# A nanobody against a cupin domain, residue by residue

The target is a bacterial (S)-ureidoglycine aminohydrolase cupin domain-containing protein.

Target sequence: MANSQESKIIKPTKITKDDAAGMLFERDDVTETTHPDGHETAEVTSMSSSDGKFHSGMYRSTKTRFEISEPYGVDEFMYFLSGSVTLTSKDGSVMTVHAGEAITMPKEWTGTWETDGFEKIWVVHSSDD

Starting nanobody, numbered sequentially: QVQLVESGGALVQPGGSLRLSCAASGFTYGLSITRWYRQAPGKEREWVAYIVSRLNTKSYEDSVKGRFTISRDDARNTVYLQMNSLKPEDTAVYYCAKHSFHQIFPESISWGQGTQVTVSS

Backbone model:
Amino acid sequence: MANSQESKIIKPTKITKDDAAGMLFERDDVTETTHPDGHETAEVTSMSSSDGKFHSGMYRSTKTRFEISEPYGVDEFMYFLSGSVTLTSKDGSVMTVHAGEAITMPKEWTGTWETDGFEKIWVVHSSDD
Amino acid sequence: QVQLVESGGALVQPGGSLRLSCAASGFTYGLSITRWYRQAPGKEREWVAYIVSRLNTKSYEDSVKGRFTISRDDARNTVYLQMNSLKPEDTAVYYCAKHSFHQIFPESISWGQGTQVTVSS
Repeated sequence: MANSQESKIIKPTKITKDDAAGMLFERDDVTETTHPDGHETAEVTSMSSSDGKFHSGMYRSTKTRFEISEPYGVDEFMYFLSGSVTLTSKDGSVMTVHAGEAITMPKEWTGTWETDGFEKIWVVHSSDD
Repeated sequence: QVQLVESGGALVQPGGSLRLSCAASGFTYGLSITRWYRQAPGKEREWVAYIVSRLNTKSYEDSVKGRFTISRDDARNTVYLQMNSLKPEDTAVYYCAKHSFHQIFPESISWGQGTQVTVSS
């Protein structure tokens, strides 16, 4: 039997070009969902920090629109690899984010999320309280 | 599919305490958000507190800050709402809701059936 108590060597985690092109969604731990309105999503975590406060991964969605009437809940950095999303904030201001662009979503945000489909790399972090 | 069962609602006197539980059954994975909501008679449903699994992110609606504490027990797949210093305006049906981190669509949210909290002198 292999001894599983050996010290783990600490190494960086990479999202390769192939991963970013879609290979990351081929992992066995991908969460794929077909929603009641027929749109489809996939979510995969690339890295989770040892203390559980920092996570990164990839996400894709087909066409959908939804209201976020409660706070988003996490501060999230998003880099869009394909497609776009249109965000309408509480005051009616509108922002469209395209492939090659990034946003940081504040956890307090409420508004409308609308898309014809997209893929993103995402990062979330939380501090202890 | 995730199923949620709330418990712990009761009649209490002002200044009292209650602990609500939201027990989840079914497969739980990845990052998810569990929120407590309440709906008082004649009012719209409002969120009260939320917790994000695997992150230490917790947040509270202003009127309950300092009095309510949300927590989780991952071994039991249960989220708790500890309510202290209860006031008559906390009287409501309390609901828990859970969804996957990026799946915050109304139809993707799993809801419990609610538990009544009544605070009266």

Every structure and effect on binding described here is a computational prediction, not a measurement.

## CDR2 and the middle of CDR3

What does L55->T do to a CDR2 leucine that rests against target K53, H55 and S126?

Result: Predicted affinity is lower, so the starting design remains the baseline. The variant cannot be placed reliably on the target; threonine may be too short and polar to replace leucine.

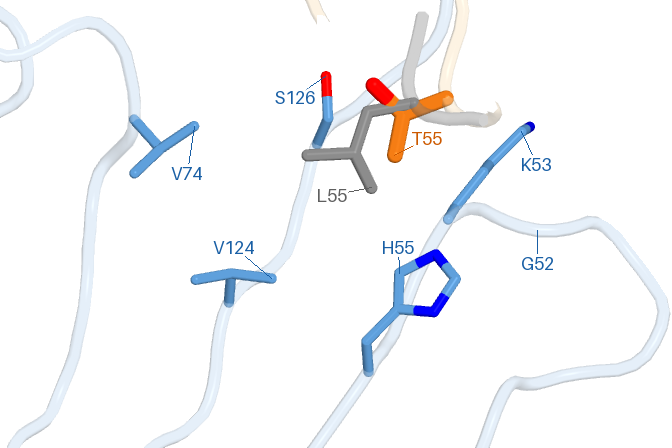
L55->T overlaid on the earlier pose near target K53, H55 and S126, with the old side chain gray, the new one orange and target residues blue. Here and below, any dashes link polar atoms that lie close in one sampled model; the text follows the consensus of the predictions, so the two can differ.

What about pairing Q103->D with I104->P in CDR3? Q103 hydrogen-bonds to target T33 and T41 and touches H35, while I104 contacts target F66, I68 and Y72.

Result: The pair is expected to help and becomes the baseline. D103 hydrogen-bonds to target H35 and H39 and lies against H35 and F66; P104 keeps target F66 and I68. Either mutation could be responsible.

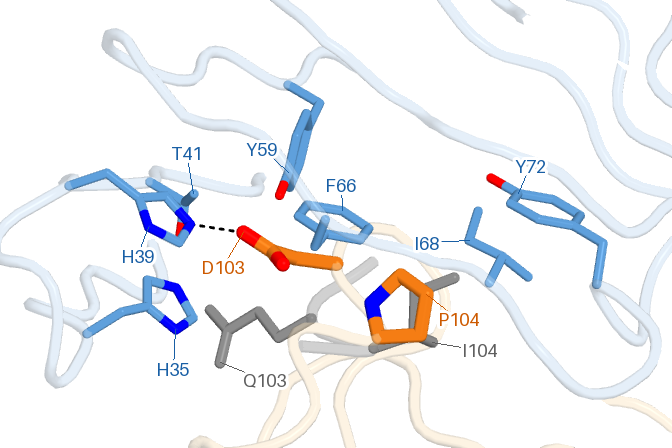
Q103->D and I104->P among target H35, H39, F66 and I68.

What if D103->Q restores glutamine beside target H35, H39 and F66, leaving the proline in place?

Result: This variant is predicted to bind worse. Q103 leans on target Y59 and loses both histidine bonds, suggesting that aspartate's short, charged side chain suits this site, at least next to proline.

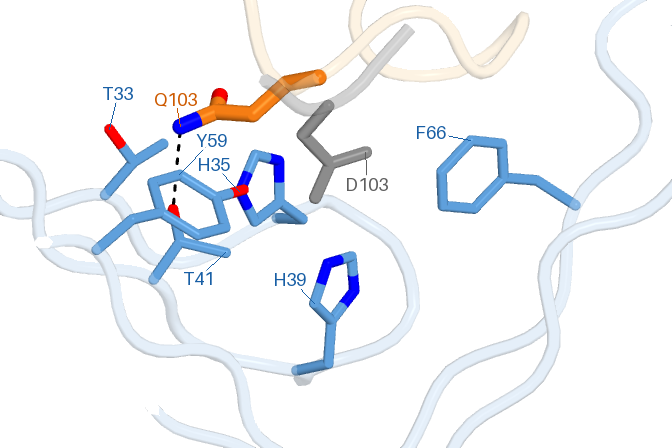
D103->Q with target H35, H39 and Y59.

## CDR1 and the flanks of CDR2 and CDR3

Does Y29->F matter, when this CDR1 tyrosine has no consistent contact with the target?

Result: Removing the hydroxyl is predicted to be deleterious. F29 finds no lasting partner either. Hydrogen bonds from binder R54 to target S48 and binder H102 to target K120 disappear, with no clear local cause.

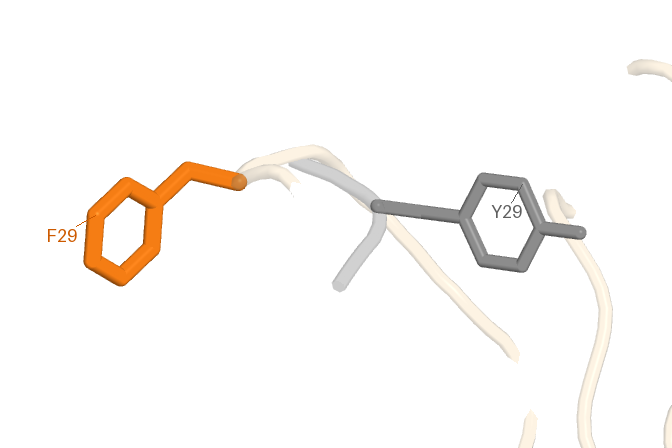
Y29->F, with the old binder overlaid on the new pose and no target residue close enough to draw.

How do L55->F and S108->A fare together? L55 now touches target K53, H55 and V124, and S108 in CDR3 hydrogen-bonds to target H35.

Result: Predicted affinity is far lower, and no dependable pose emerges. A crowded ring, the missing hydroxyl or both could be to blame.

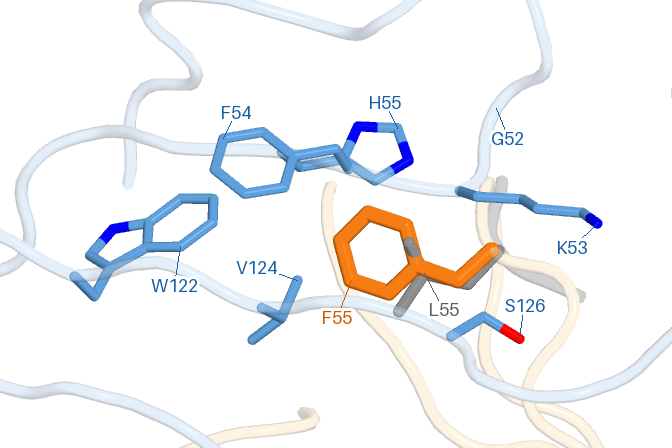
L55->F overlaid on the earlier pose near target K53, H55 and V124.

What happens when S108->I alone replaces the serine bonded to target H35?

Result: It is expected to hurt badly. The binding geometry becomes uncertain, perhaps because isoleucine adds bulk and cannot supply that hydrogen bond.

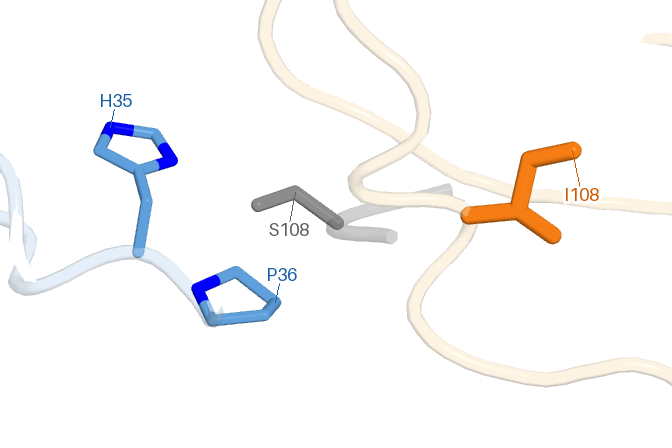
S108->I beside target H35 and P36.

And E107->F with S108->M, where the CDR3 glutamate touches target P36 and the serine bonds to target H35?

Result: The combination is predicted to bind worse. F107 has no stable contact, M108 only grazes target P36, and binder D103 also lets go of target H35. Disruption around that histidine is a plausible cause, though the mutations are not separated.

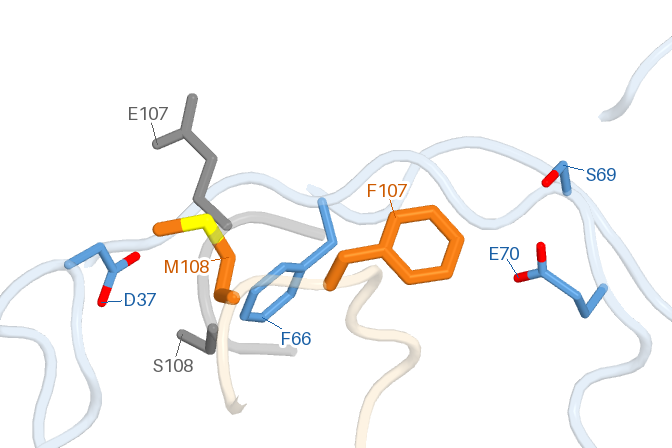
E107->F and S108->M near target D37, F66 and E70, with the old binder overlaid on the new pose.

What comes of Y50->D plus K58->Y in CDR2? Y50 lies against target G73, and K58 brushes target D128.

Result: Together they are predicted to be strongly deleterious, leaving no trustworthy pose. Trading a ring that covers backbone for a charge may be costly, but position 58 could also contribute.

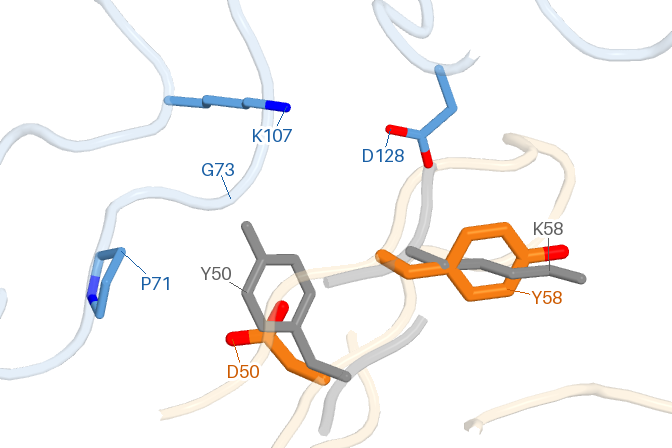
Y50->D and K58->Y with target P71, G73, K107 and D128.

## Around the target's histidines

How does D103->T affect the position that bonds to target H35 and H39?

Result: Predicted affinity is lower. T103 instead touches and hydrogen-bonds to target Y59, while binder F105 loses target P36 and D37. Glutamine behaves similarly, so polarity alone seems insufficient to engage the histidines.

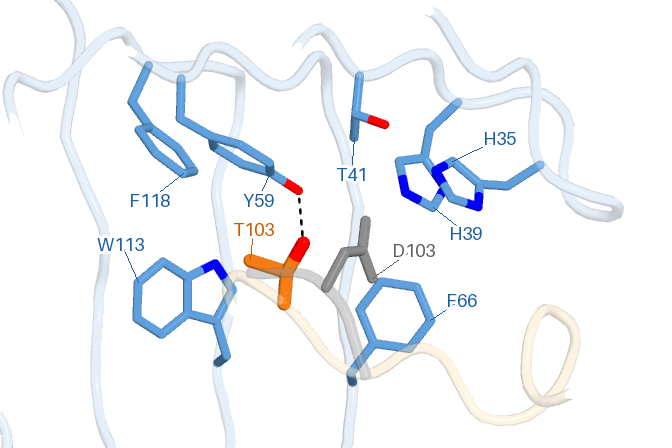
D103->T near target H35, H39 and Y59.

What does L55->Y make of the leucine's site against target K53, H55 and V124?

Result: The variant is predicted to bind much worse and has no convincing placement. With threonine also unfavorable, the site appears to prefer a medium-sized, nonpolar side chain.

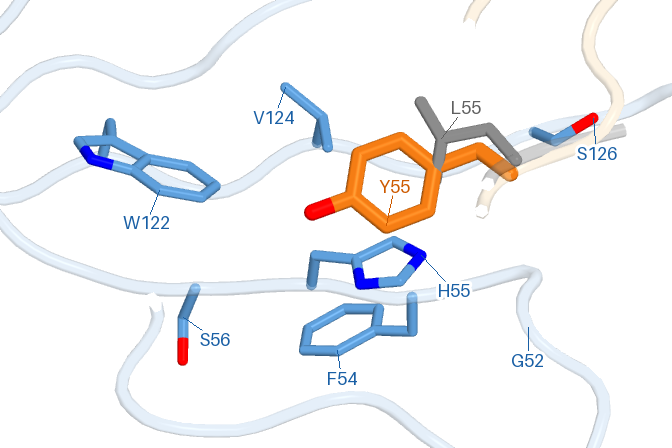
L55->Y overlaid on the earlier pose near target H55, W122 and V124.

What follows F105->R, at a CDR3 ring nestled among target H35, P36, D37, H39 and F66?

Result: Predicted affinity is much lower, with the pose unresolved. Despite the nearby target aspartate, flexible, charged arginine probably cannot replace the ring's broad packing surface.

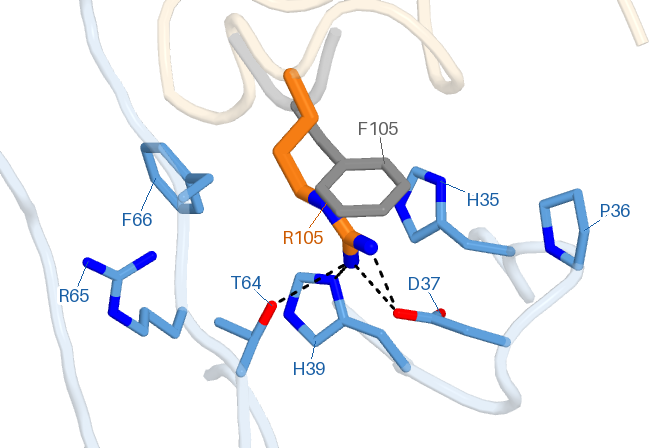
F105->R among target H35, P36, D37, H39 and F66.

## CDR2 and the target's C-terminal tail

Does N56->G change anything, given that the asparagine only skims target S126 and D128?

Result: Glycine is predicted to be beneficial and joins the baseline. It lightly touches target S126, D128 and D129. Binder L55 gains target H125, although binder H102 loses a hydrogen bond to target E76. Extra backbone freedom may let CDR2 settle more comfortably.

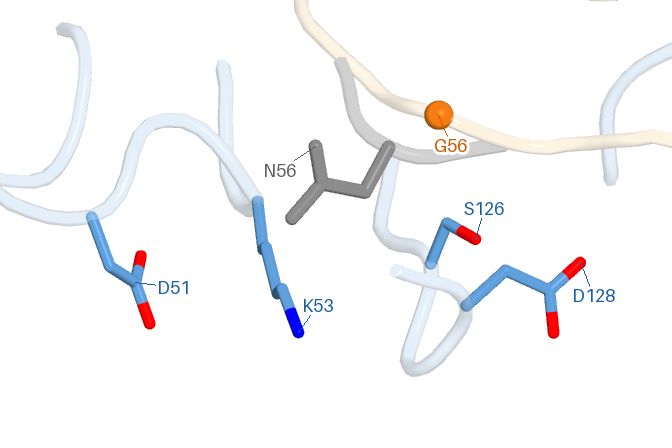
N56->G near target K53, S126 and D128.

Next door, what does T57->W do to a threonine that hydrogen-bonds to target S126?

Result: This mutation is expected to hurt severely. No reliable pose is found; tryptophan likely overfills a spot suited to a small hydroxyl-bearing residue.

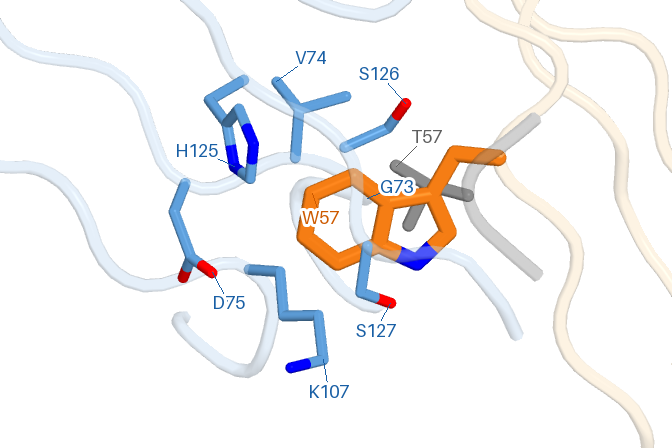
T57->W with target G73, K107 and S126.

How does V52->L play out, adding one carbon to a valine resting on target V74?

Result: The variant is predicted to bind far worse. L52 still meets target V74, and binder H102 gains contacts, but binder Y37, K58 and D103 lose hydrogen bonds to target E70, D128 and H35, respectively. The longer side chain may nudge the whole nanobody out of position.

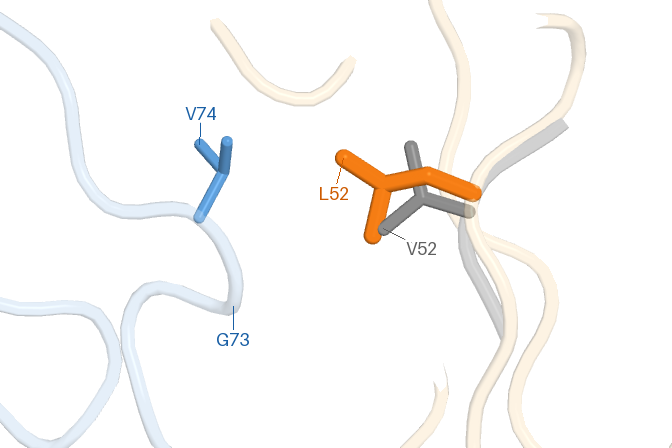
V52->L beside target G73 and V74.

## The target's strands and neighboring loops

What happens with G30->L in CDR1, where glycine makes only faint contact with target E43?

Result: Predicted affinity is higher, and the mutation is kept. L30 settles against target T45, binder F27 reaches target T31, and binder Y29 hydrogen-bonds to target T33. Bringing CDR1 onto these strands apparently outweighs losing the bond from binder D103 to target H35.

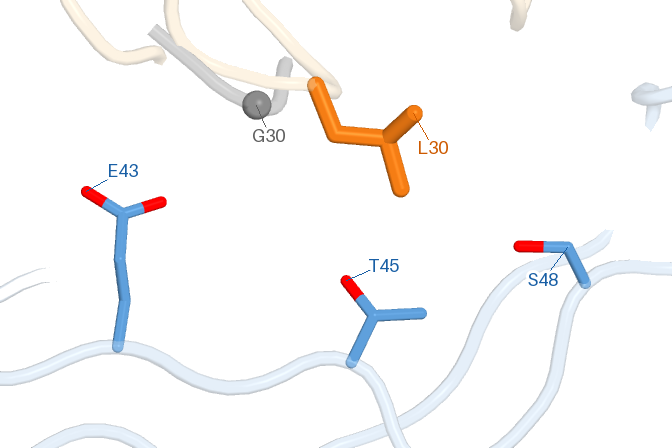
G30->L with target E43, T45 and S48.

What if T57->K replaces the threonine bonded to target S126, close to the acidic tail?

Result: Lysine is predicted to be highly deleterious. It loses that bond and lies against target K107, so like-charge repulsion may contribute. As with tryptophan, the missing hydroxyl and added size are likely problems.

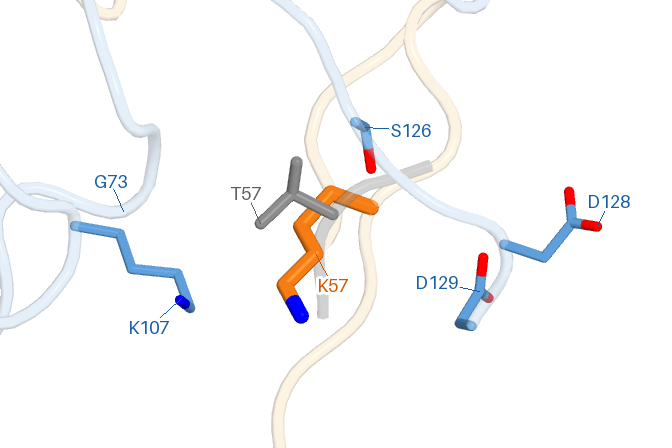
T57->K near target K107, S126, D128 and D129.

How does F101->I affect CDR3, where the phenylalanine contacts target V74, E76, W122 and V124?

Result: The mutation is expected to help and is carried forward. I101 only grazes target Y72, V74 and V124, while binder D103 regains its bond to target H35 and loses contact with F66. Local packing does not explain the gain; a smaller residue may let the loop sit better.

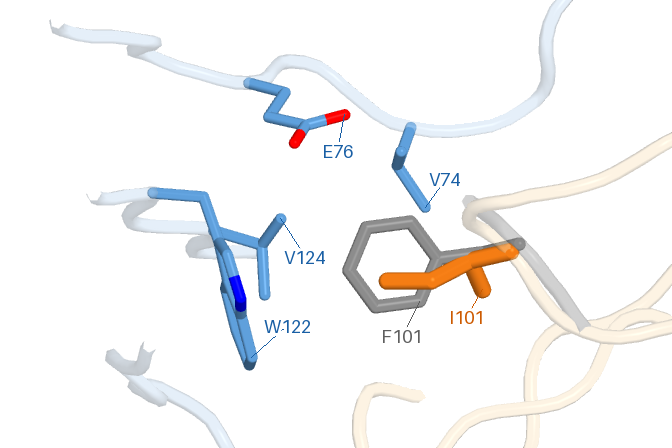
F101->I among target V74, E76, W122 and V124.

## The whole interface

The best variant combines G30->L, N56->G, F101->I, Q103->D and I104->P. It is predicted to bind far better than the start, with a confidently modelled interface.

Final sequence: QVQLVESGGALVQPGGSLRLSCAASGFTYLLSITRWYRQAPGKEREWVAYIVSRLGTKSYEDSVKGRFTISRDDARNTVYLQMNSLKPEDTAVYYCAKHSIHDPFPESISWGQGTQVTVSS

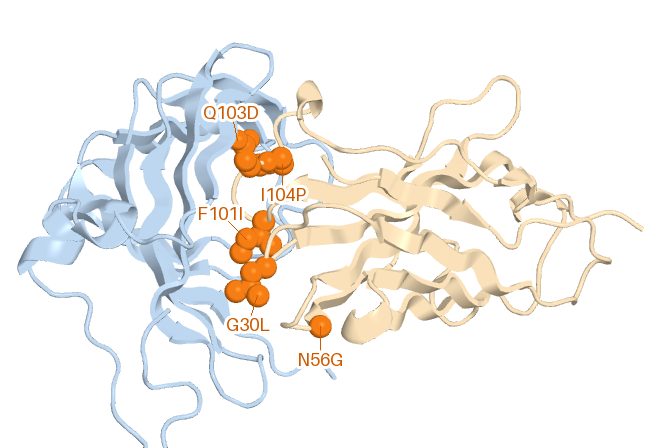
The final complex, with the target pale blue, the binder pale orange and side chains that differ from the start as orange spheres.

The predictions favor a CDR3 that surrounds target H35 and H39 with short hydrogen-bonding residues, D103 and S108, and the aromatic F105. Binder P104 covers target F66 and I68, and isoleucine is preferred to phenylalanine at 101. Binder H102, never varied, contacts target E43, Y59, K120 and W122.

In CDR2, they favor a close fit: valine at 52, leucine at 55, glycine at 56 and threonine's hydroxyl at 57. Binder Y37, W47 and Y50 lay aromatic rings over the target loop from E70 to G73. CDR1 does best with leucine at 30, reaching target T45, and tyrosine retained at 29.

The changes to avoid, according to these predictions, are extra bulk at binder positions 52, 55, 57 and 108, positive charge at 57 or 105, and neutral polar stand-ins for L55 or D103.